**Scientist:** A glycine, with no side chain to cover the backbone, sits among alanines on a helix of the target, a winged helix-turn-helix transcriptional regulator from Ideonella dechloratans. Our 67-residue minibinder is modelled against that helix.

The target sequence is: MPASPSPIDPDELGAALGELRGLLGRLQRRLRSQSELRQFNTAQVAVFHHLIRHEDATVAELAQVEHMRPQSMGAVVASLQALGLVQGRPDPGDGRKVLLSLTAAGRRAVHDSRASRDDWLLAAVSRLCSPQEQALLVQAVPLLARLADAED

The starting binder is: GAAEGLEDFAEFFPRDDLELLRAFLRAYRQVQDPDDDDPMTDEEFDTIESFLEQGLTYDEILAYFSQ

Folding the sequences together gives this model.
Amino acid sequence: MPASPSPIDPDELGAALGELRGLLGRLQRRLRSQSELRQFNTAQVAVFHHLIRHEDATVAELAQVEHMRPQSMGAVVASLQALGLVQGRPDPGDGRKVLLSLTAAGRRAVHDSRASRDDWLLAAVSRLCSPQEQALLVQAVPLLARLADAED
Amino acid sequence: GAAEGLEDFAEFFPRDDLELLRAFLRAYRQVQDPDDDDPMTDEEFDTIESFLEQGLTYDEILAYFSQ
């Protein structure tokens, strides 16, 4: 490791962070374009992610988690069921409730989206970055995670 | 009610995709909150299905419920 670096000029750091903010947005949009989920709105994607993590849920539970009215979440779920990506079944403990889960097609869509996005990014980094630059990216991950997890 | 449900469909899908409309309404009926302020009734669902079997368009069906 080289000797301890001098502190970066606050003005230079501020400018770099402004550019980083813009680049993060552009990179996120690029990653989304590599995903089959790109045609879904934010609420639809949230339903996919919830059902992957928790296996099933009711509309009321989804509405609560996403801070949406049950009626609005019902429409989101109905759109995904119409596409064959979400299915419903009666709750055996309460026949008035409907338990929602991903279909095989829904799980494949999420899996293919993740694989396509991850394959693209790995390929891009492998082609465009030197081994030293790749090491730098790996070191940056925990710094970005710390910023992403910061309390308000 | 029926007009609101048809408008909800149009937020996600083209108005002229009547197979998706049928599938959406089936799912919407299943997940609808029965304590909602203005839920679609079974009669309204059955009426829409009858109109689709008769070959009415989305706009014609929406107009019927929007009087």
């Amino acid at each position: 490791m080289p000797a301890s670096p001098s502190p970066i000029d606050p003005d230079e750091l501020g400018a770099a962070l402004g550019e980083l903010r813009g680049l993060l947005g552009r990179l996120q949009r690029r990653l989304r374009s590599q995903s089959e989920l790109r045609q879904f709105n934010t609420a639809q994607v949230a339903v996919f992610h919830h059902l992957i993590r928790h296996e099933d849920a009711t509309v009321a539970e989804l509405a609560q988690v996403e801070h949406m009215r049950p009626q609005s979440m019902g429409a989101v779920v109905a759109s995904l069921q119409a596409l064959g990506l979400v299915q419903g079944r009666p709750d055996p403990g309460d026949g008035r409730k409907v338990l929602l889960s991903l279909t095989a097609a829904g799980r494949r869509a999420v899996h293919d989206s993740r694989a396509s996005r991850d394959d693209w990014l790995l390929a891009a980094v492998s082609r465009l970055c030197s081994p030293q630059e790749q090491a730098l990216l790996v070191q940056a991950v925990p710094l970005l995670a710390r910023l992403a997890d910061a309390e308000d | 009610g029926a007009a609101e449900g048809l408008e909800d469909f149009a937020e996600f899908f083209p108005r002229d995709d009547l197979e998706l409309l049928r599938a959406f309404l089936r799912a919407y009926r299943q997940v609808q909150d029965p304590d909602d302020d203005d839920p679609m009734t079974d009669e309204e669902f059955d009426t829409i299905e009858s109109f689709l079997e008769q070959g009415l368009t989305y706009d014609e069906i929406l107009a019927y419920f929007s009087q």

How do they meet?

**Colleague:** Every structure and binding effect here comes from computation, not measurement. The binder's Phe12, Phe13, Phe24 and Tyr28 cover a stretch of the target that includes Ala75, Ala78, Ser79 and Ala82, while binder Val31 lies against that glycine, Gly74. Binder Glu4 and Gln30 hydrogen-bond to target Gln71 and Gln81, respectively. Each trial changes the parent, meaning the best binder so far.

**Scientist:** What comes of changing phenylalanine 12 to histidine and alanine 27 to arginine?

**Colleague:** The pair is computed to be strongly unfavorable. In the parent, Phe12 on helix 1 rests against target Gln44, Ala75, Val76 and Ser79, and Ala27 on helix 2 fits against target Ala78 and Gln81. The variant has no reliable placement, so added polarity and crowding are only possible causes.

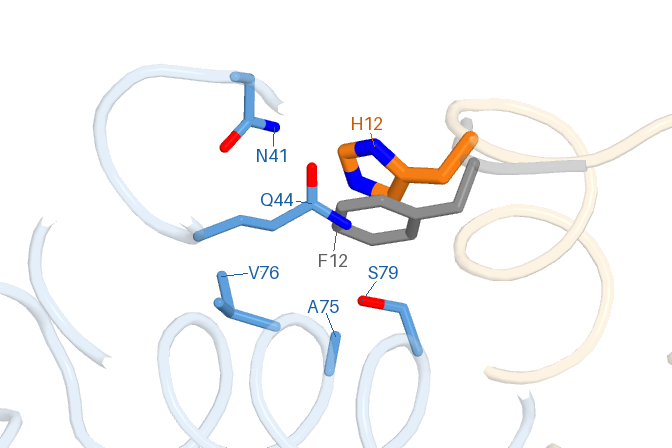
Phenylalanine 12 to histidine is overlaid on the parent's pose near target Gln44, Ala75, Val76 and Ser79, with the old side chain gray, the new one orange and target residues blue. Throughout, dashed lines are the polar contacts of just the one model drawn; the description keeps to bonds found in a majority of the models.

**Scientist:** How about aspartate 8 to leucine, phenylalanine 9 to tyrosine and alanine 23 to arginine?

**Colleague:** This variant far outperforms the start in silico and becomes the parent. Asp8 on helix 1 touches target Ala75, whereas Leu8 also reaches target Gln71, plausibly giving that surface a better nonpolar cover. Arg23 on helix 2 keeps the contact with target Ala82 and adds a hydrogen bond to its backbone. Neither residue at position 9 makes a lasting contact. No single change can take the credit.

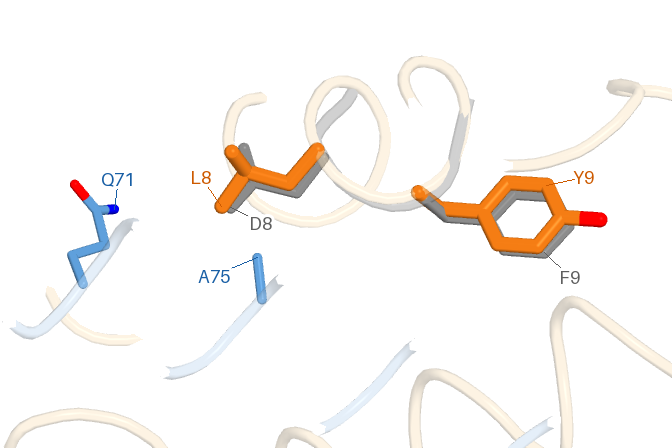
Aspartate 8 to leucine and phenylalanine 9 to tyrosine appear with target Gln71 and Ala75.

**Scientist:** Next are glutamate 4 to tyrosine, phenylalanine 12 to glutamate and leucine 20 to isoleucine.

**Colleague:** They are predicted to destabilize the complex greatly. Tyr4 touches target Gln71 without the old hydrogen bond, and Ile20 only grazes target Ala82, where leucine sits firmly. Glu12 trades the ring's packing for hydrogen bonds to target Asn41 and Gln44, which may be poor compensation for uncovering nonpolar surface.

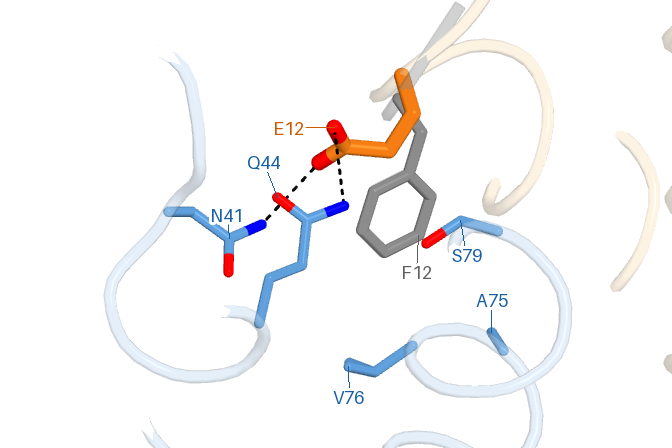
Phenylalanine 12 to glutamate appears with target Asn41, Gln44, Ala75 and Val76.

**Scientist:** And phenylalanine 12 to histidine with leucine 20 to phenylalanine?

**Colleague:** That underperforms the parent in silico. His12 holds on to target Val76 and Ser79 but loses Gln44 and Ala75. Phe20 extends from target Ala82 to Leu83, and binder Glu4 swaps target Gln71 for a salt bridge with Arg69. Those gains apparently fall short of the losses.

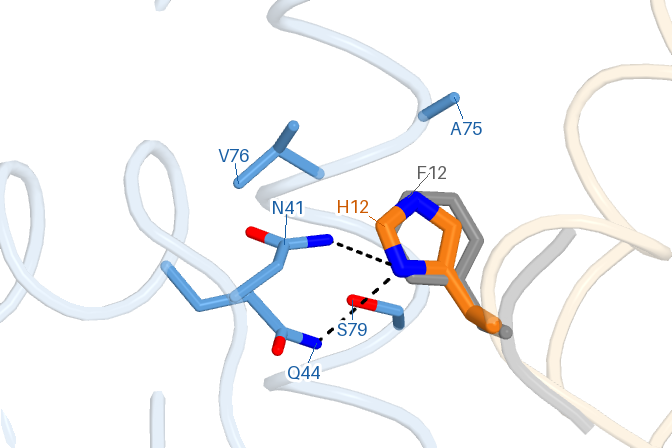
Phenylalanine 12 to histidine is shown beside target Gln44, Ala75, Val76 and Ser79.

**Scientist:** What about phenylalanine 12 to alanine and arginine 23 to phenylalanine?

**Colleague:** The computed effect is very unfavorable, with no dependable docked structure. Alanine probably cannot span the patch that binder Phe12 covers, and a phenylalanine side chain cannot donate arginine's hydrogen bond to target Ala82.

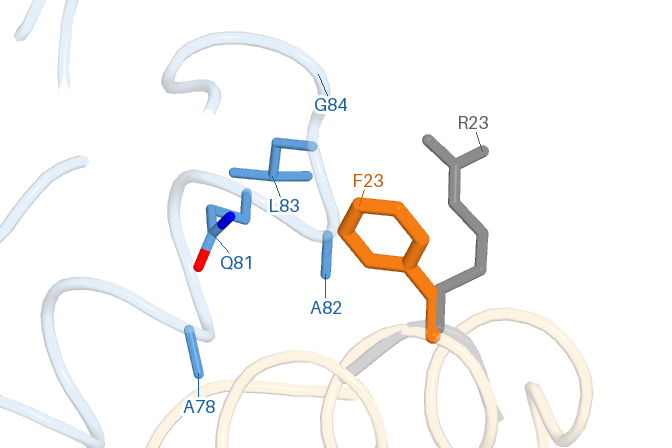
Arginine 23 to phenylalanine is overlaid on the parent's pose near target Gln81, Ala82 and Leu83.

**Scientist:** Take phenylalanine 13 to tyrosine, arginine 23 to serine and aspartate 36 to asparagine.

**Colleague:** Strong destabilization is predicted. In the parent's loops, Phe13 lies against target Ser79, Ala82 and Leu83, and Asp36 hydrogen-bonds to target Gln71. The new contacts are uncertain, though serine is probably too short to replace arginine's bond to the target backbone.

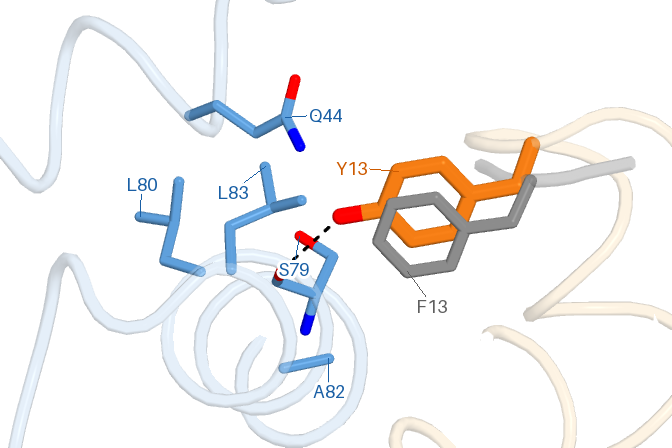
Phenylalanine 13 to tyrosine appears with target Ser79, Ala82 and Leu83.

**Scientist:** On helix 2, what follows from phenylalanine 24 to histidine, tyrosine 28 to aspartate and valine 31 to leucine?

**Colleague:** The variant underperforms badly in silico and finds no convincing position. The parent's Phe24 and Tyr28 both cover target Ala75 and Ala78, while Val31 meets target Val59 and Gly74. Small target residues leave room for broad rings, so more polar, smaller replacements at 24 and 28 may cover them poorly.

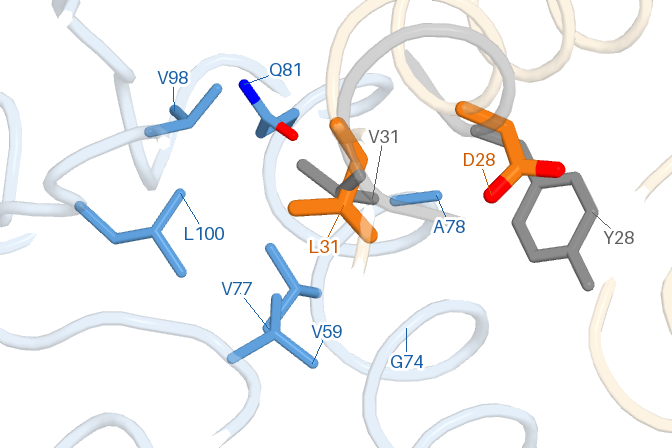
Valine 31 to leucine and tyrosine 28 to aspartate are overlaid on the parent's pose near target Val59, Gly74 and Ala78.

**Scientist:** How do phenylalanine 12 to tyrosine, valine 31 to lysine and aspartate 33 to glutamate fare?

**Colleague:** They are computed to be highly unfavorable. Lysine brings a charge to the nonpolar spot by target Val59, tyrosine adds a hydroxyl to a packed ring, and glutamate lengthens a loop residue that touches target Pro70. Without a trustworthy pose, any of these could be responsible.

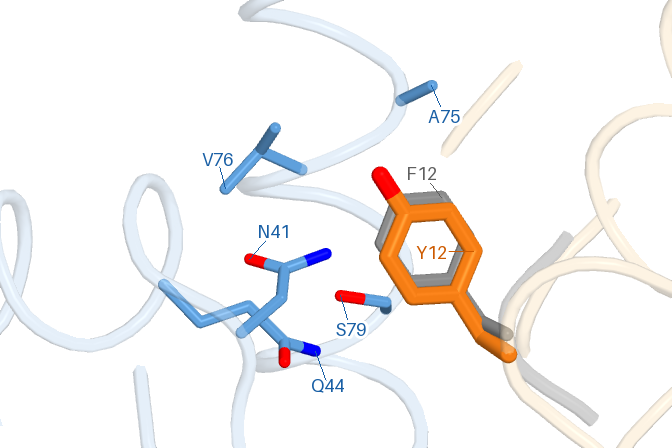
Phenylalanine 12 to tyrosine is drawn with target Gln44, Ala75, Val76 and Ser79.

**Scientist:** Another trial has phenylalanine 24 to glutamate, tyrosine 28 to leucine and aspartate 33 to serine.

**Colleague:** It is predicted to destabilize the complex severely, leaving the arrangement unresolved. Both rings over target Ala75 and Ala78 are gone, as is the aspartate beside target Pro70. Burying glutamate against alanines would probably be costly, since their methyl groups cannot replace the water around its charge.

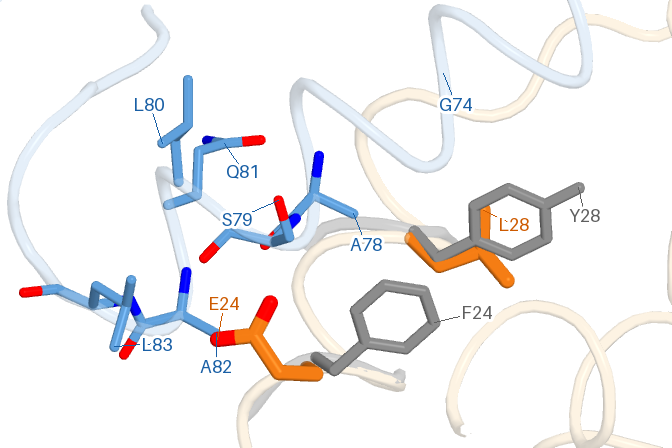
Phenylalanine 24 to glutamate and tyrosine 28 to leucine are overlaid on the parent's pose near target Gly74, Ala78 and Ser79.

**Scientist:** What of phenylalanine 13 to leucine with arginine 23 to proline?

**Colleague:** In silico, it underperforms by a wide margin. Leu13 retains target Ser79 and Leu83 but misses Ala82. Pro23 touches that alanine without arginine's hydrogen bond, and binder Tyr28 loses target Ala78. Proline lacks a backbone amide hydrogen and may distort helix 2.

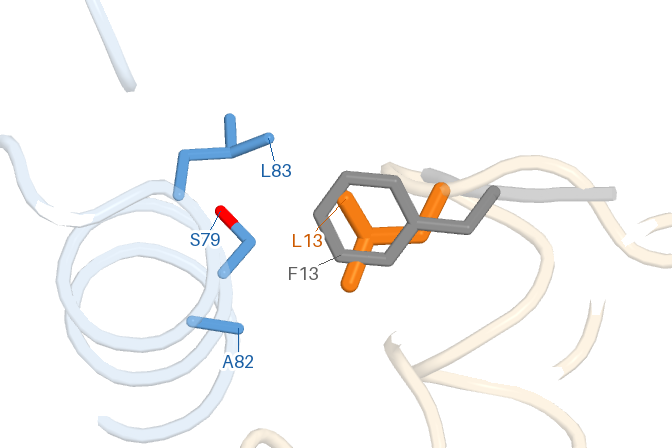
Phenylalanine 13 to leucine is shown with target Ser79, Ala82 and Leu83.

**Scientist:** And leucine 8 to tyrosine, phenylalanine 13 to tyrosine and aspartate 36 to arginine?

**Colleague:** That set is computed to be strongly unfavorable. Tyr8 gains a hydrogen bond to target Ser72, and Tyr13 gains one to the backbone of target Ser79 while leaving Ala82. However, binder positions 4 and 36 stop hydrogen-bonding to target Gln71. New hydrogen bonds need not be a net gain, because their partners must first give up water.

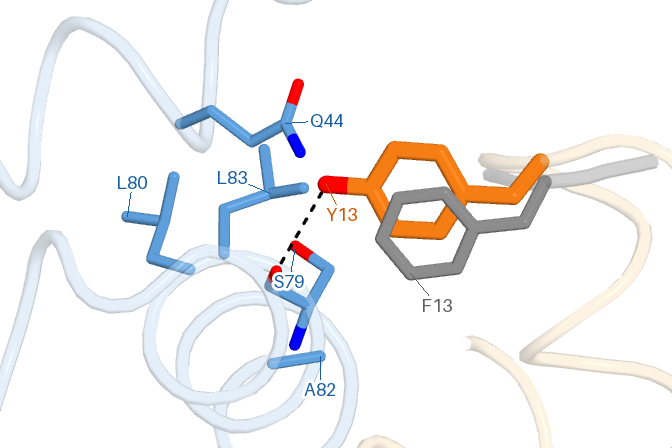
Phenylalanine 13 to tyrosine is drawn beside target Ser79, Ala82 and Leu83.

**Scientist:** Consider phenylalanine 12 to leucine and leucine 20 to glutamine.

**Colleague:** A large destabilization is predicted. Leu12 keeps target Ala75 and Ser79 but loses Gln44 and Val76. Gln20 merely brushes target Ala82, which binder Phe13 also leaves. Hydrophobicity alone may be insufficient at position 12, though the second change clouds that inference.

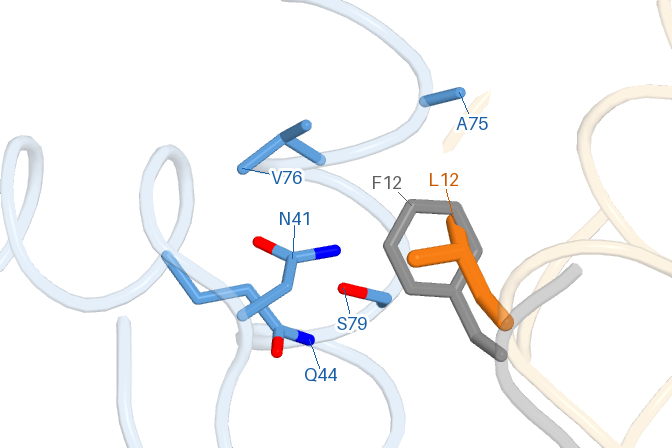
Phenylalanine 12 to leucine appears with target Gln44, Ala75, Val76 and Ser79.

**Scientist:** What happens with methionine 40 to isoleucine and glutamate 53 to aspartate?

**Colleague:** The pair is predicted to stabilize the complex, and both changes pass into the new parent. Position 40 is in a loop and 53 is on helix 3. Neither has a persistent target contact before or after, so the contacts don't explain the gain.

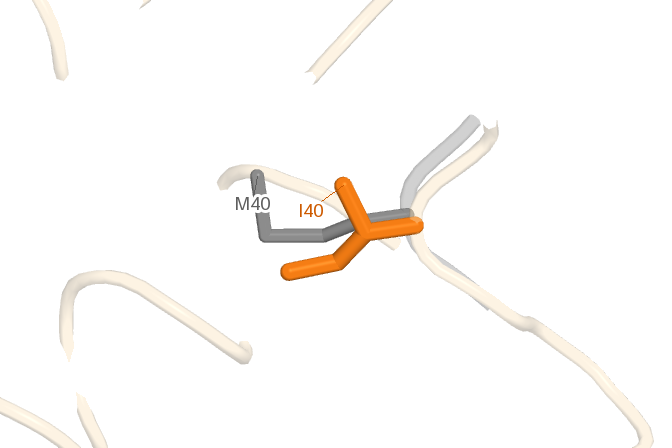
Methionine 40 to isoleucine is shown with no target residue near enough to draw.

**Scientist:** Then come glutamine 30 to asparagine, aspartate 33 to glutamate and aspartate 36 to glutamate.

**Colleague:** Together they are computed to be unfavorable. The shorter Asn30 loses the hydrogen bond to target Gln81 and hardly reaches Val98. Glu33 exchanges target Pro70 for a salt bridge with Lys97, and Glu36 settles against target Gln71, which this parent's Asp36 only skims. Glutamine's reach may matter more than those additions.

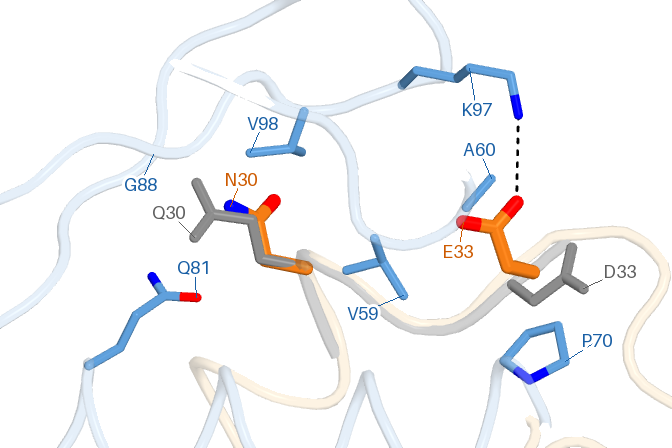
Glutamine 30 to asparagine and aspartate 33 to glutamate appear with target Pro70, Gln81, Lys97 and Val98.

**Scientist:** How about arginine 23 to lysine, phenylalanine 24 to valine and glutamine 30 to arginine?

**Colleague:** This trial greatly underperforms in silico and yields no clear pose. In this parent, Arg23 touches target Ala82 without the earlier hydrogen bond. Valine probably cannot match Phe24's coverage of target Ala75, Ala78 and Ser79, and Arg30 may disturb the pairing with target Gln81.

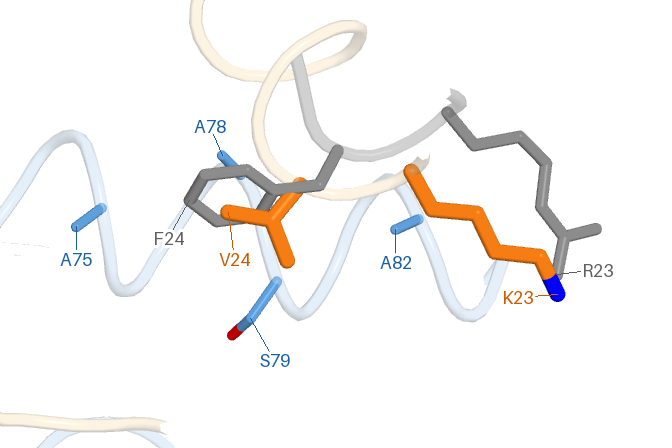
Phenylalanine 24 to valine and arginine 23 to lysine are drawn with target Ala75, Ala78, Ser79 and Ala82.

**Scientist:** What do leucine 20 to glycine, phenylalanine 24 to glutamate and valine 31 to glutamate do?

**Colleague:** They are predicted to destabilize the complex sharply, and the binder cannot be placed with confidence. The parent's side chains form a nonpolar strip running from target Ala82 past Ala78 to Val59 and Val98. A flexible glycine and two charges would plausibly dismantle it.

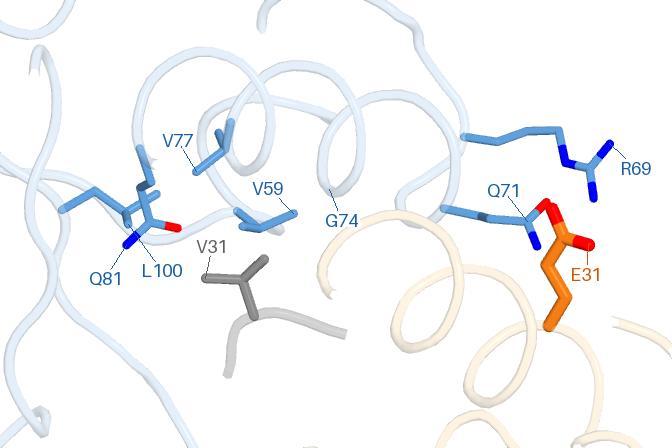
Valine 31 to glutamate is overlaid on the parent's pose near target Val59, Gly74 and Val77.

**Scientist:** And glutamate 11 to asparagine with aspartate 35 to glycine?

**Colleague:** The computed effect is roughly neutral, so the parent stays. Position 11 on helix 1 and position 35 in a loop make no sustained target contact in either version, which may explain the tolerance.

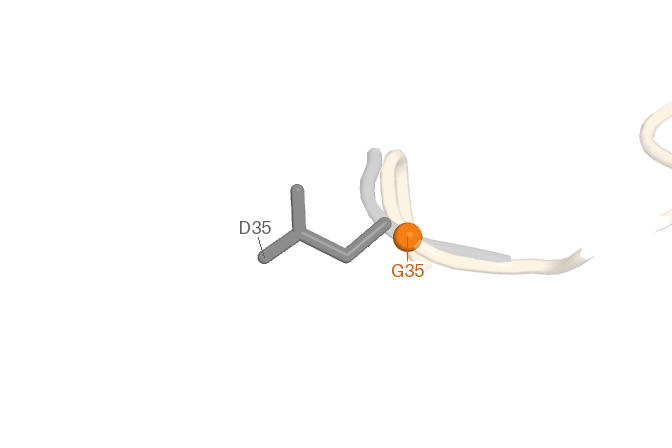
Aspartate 35 to glycine is shown with no target residue within drawing range.

**Scientist:** Take leucine 20 to arginine, arginine 23 to leucine and valine 31 to leucine.

**Colleague:** The combination underperforms in silico. Arg20 adds a hydrogen bond to the backbone of target Ala82, and Leu23 still touches that alanine. Leu31 keeps target Val59 and Val98 but shifts from Gly74 to Val77 and Ala78, while binder Gln30 loses its bond to target Gln81. Extra bulk at 31 might upset the local fit.

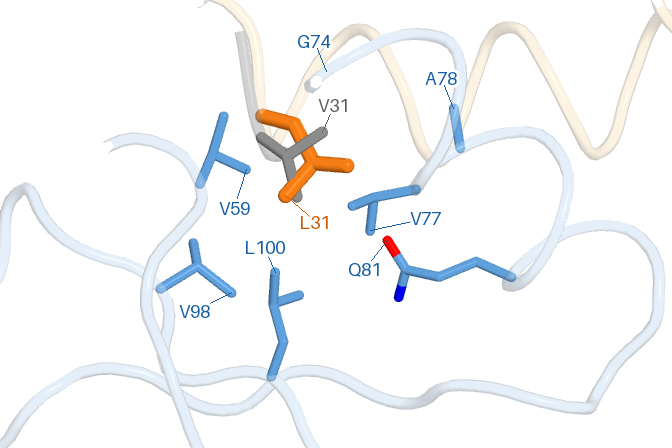
Valine 31 to leucine appears with target Val59, Gly74, Val77, Ala78 and Val98.

**Scientist:** What about phenylalanine 13 to tryptophan and phenylalanine 24 to methionine?

**Colleague:** That is computed to be very unfavorable, with no credible bound arrangement. Both replacements are hydrophobic, so shape may be the issue. Tryptophan could crowd the spot by target Ala82 and Leu83, and methionine offers no flat face to target Ala75 and Ala78.

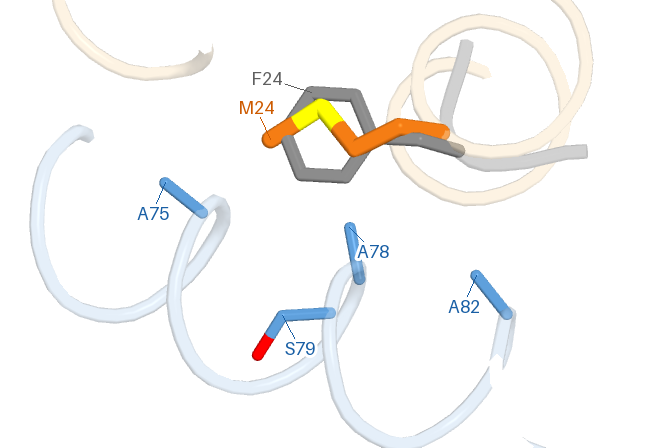
Phenylalanine 24 to methionine is shown with target Ala75, Ala78, Ser79 and Ala82.

**Scientist:** Which design is best overall?

**Colleague:** It carries aspartate 8 to leucine, phenylalanine 9 to tyrosine, alanine 23 to arginine, methionine 40 to isoleucine and glutamate 53 to aspartate. It far outperforms the start in silico, and its interface is predicted with confidence.

Its sequence is: GAAEGLELYAEFFPRDDLELLRRFLRAYRQVQDPDDDDPITDEEFDTIESFLDQGLTYDEILAYFSQ

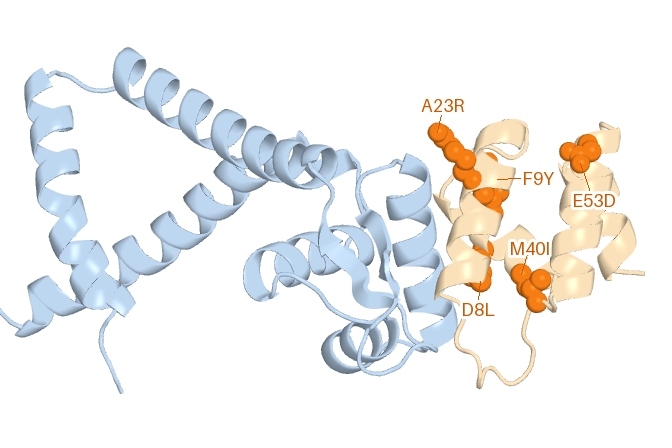
The whole final complex has the target in pale blue and the binder in pale orange, with side chains that differ from the start as orange spheres.

**Scientist:** So what does this target want from a binder?

**Colleague:** The predictions favor broad aromatic cover over the small residues of the target helix, supplied by binder Phe12, Phe13, Phe24 and Tyr28. Around those rings they favor leucine at 8 and 20, a small alanine at 27, and a compact valine at 31 against target Gly74. At the edges, binder Glu4 and Gln30 offer hydrogen bonds to target Gln71 and Gln81, and the binder's long Arg23 lies over target Ala82.

These preferences are inferences, because the changes always come in groups. Still, the predictions argue against putting charges at binder positions 12, 24, 28 or 31, reshaping the interface phenylalanines, placing proline within helix 2, or giving up nonpolar coverage to gain a hydrogen bond.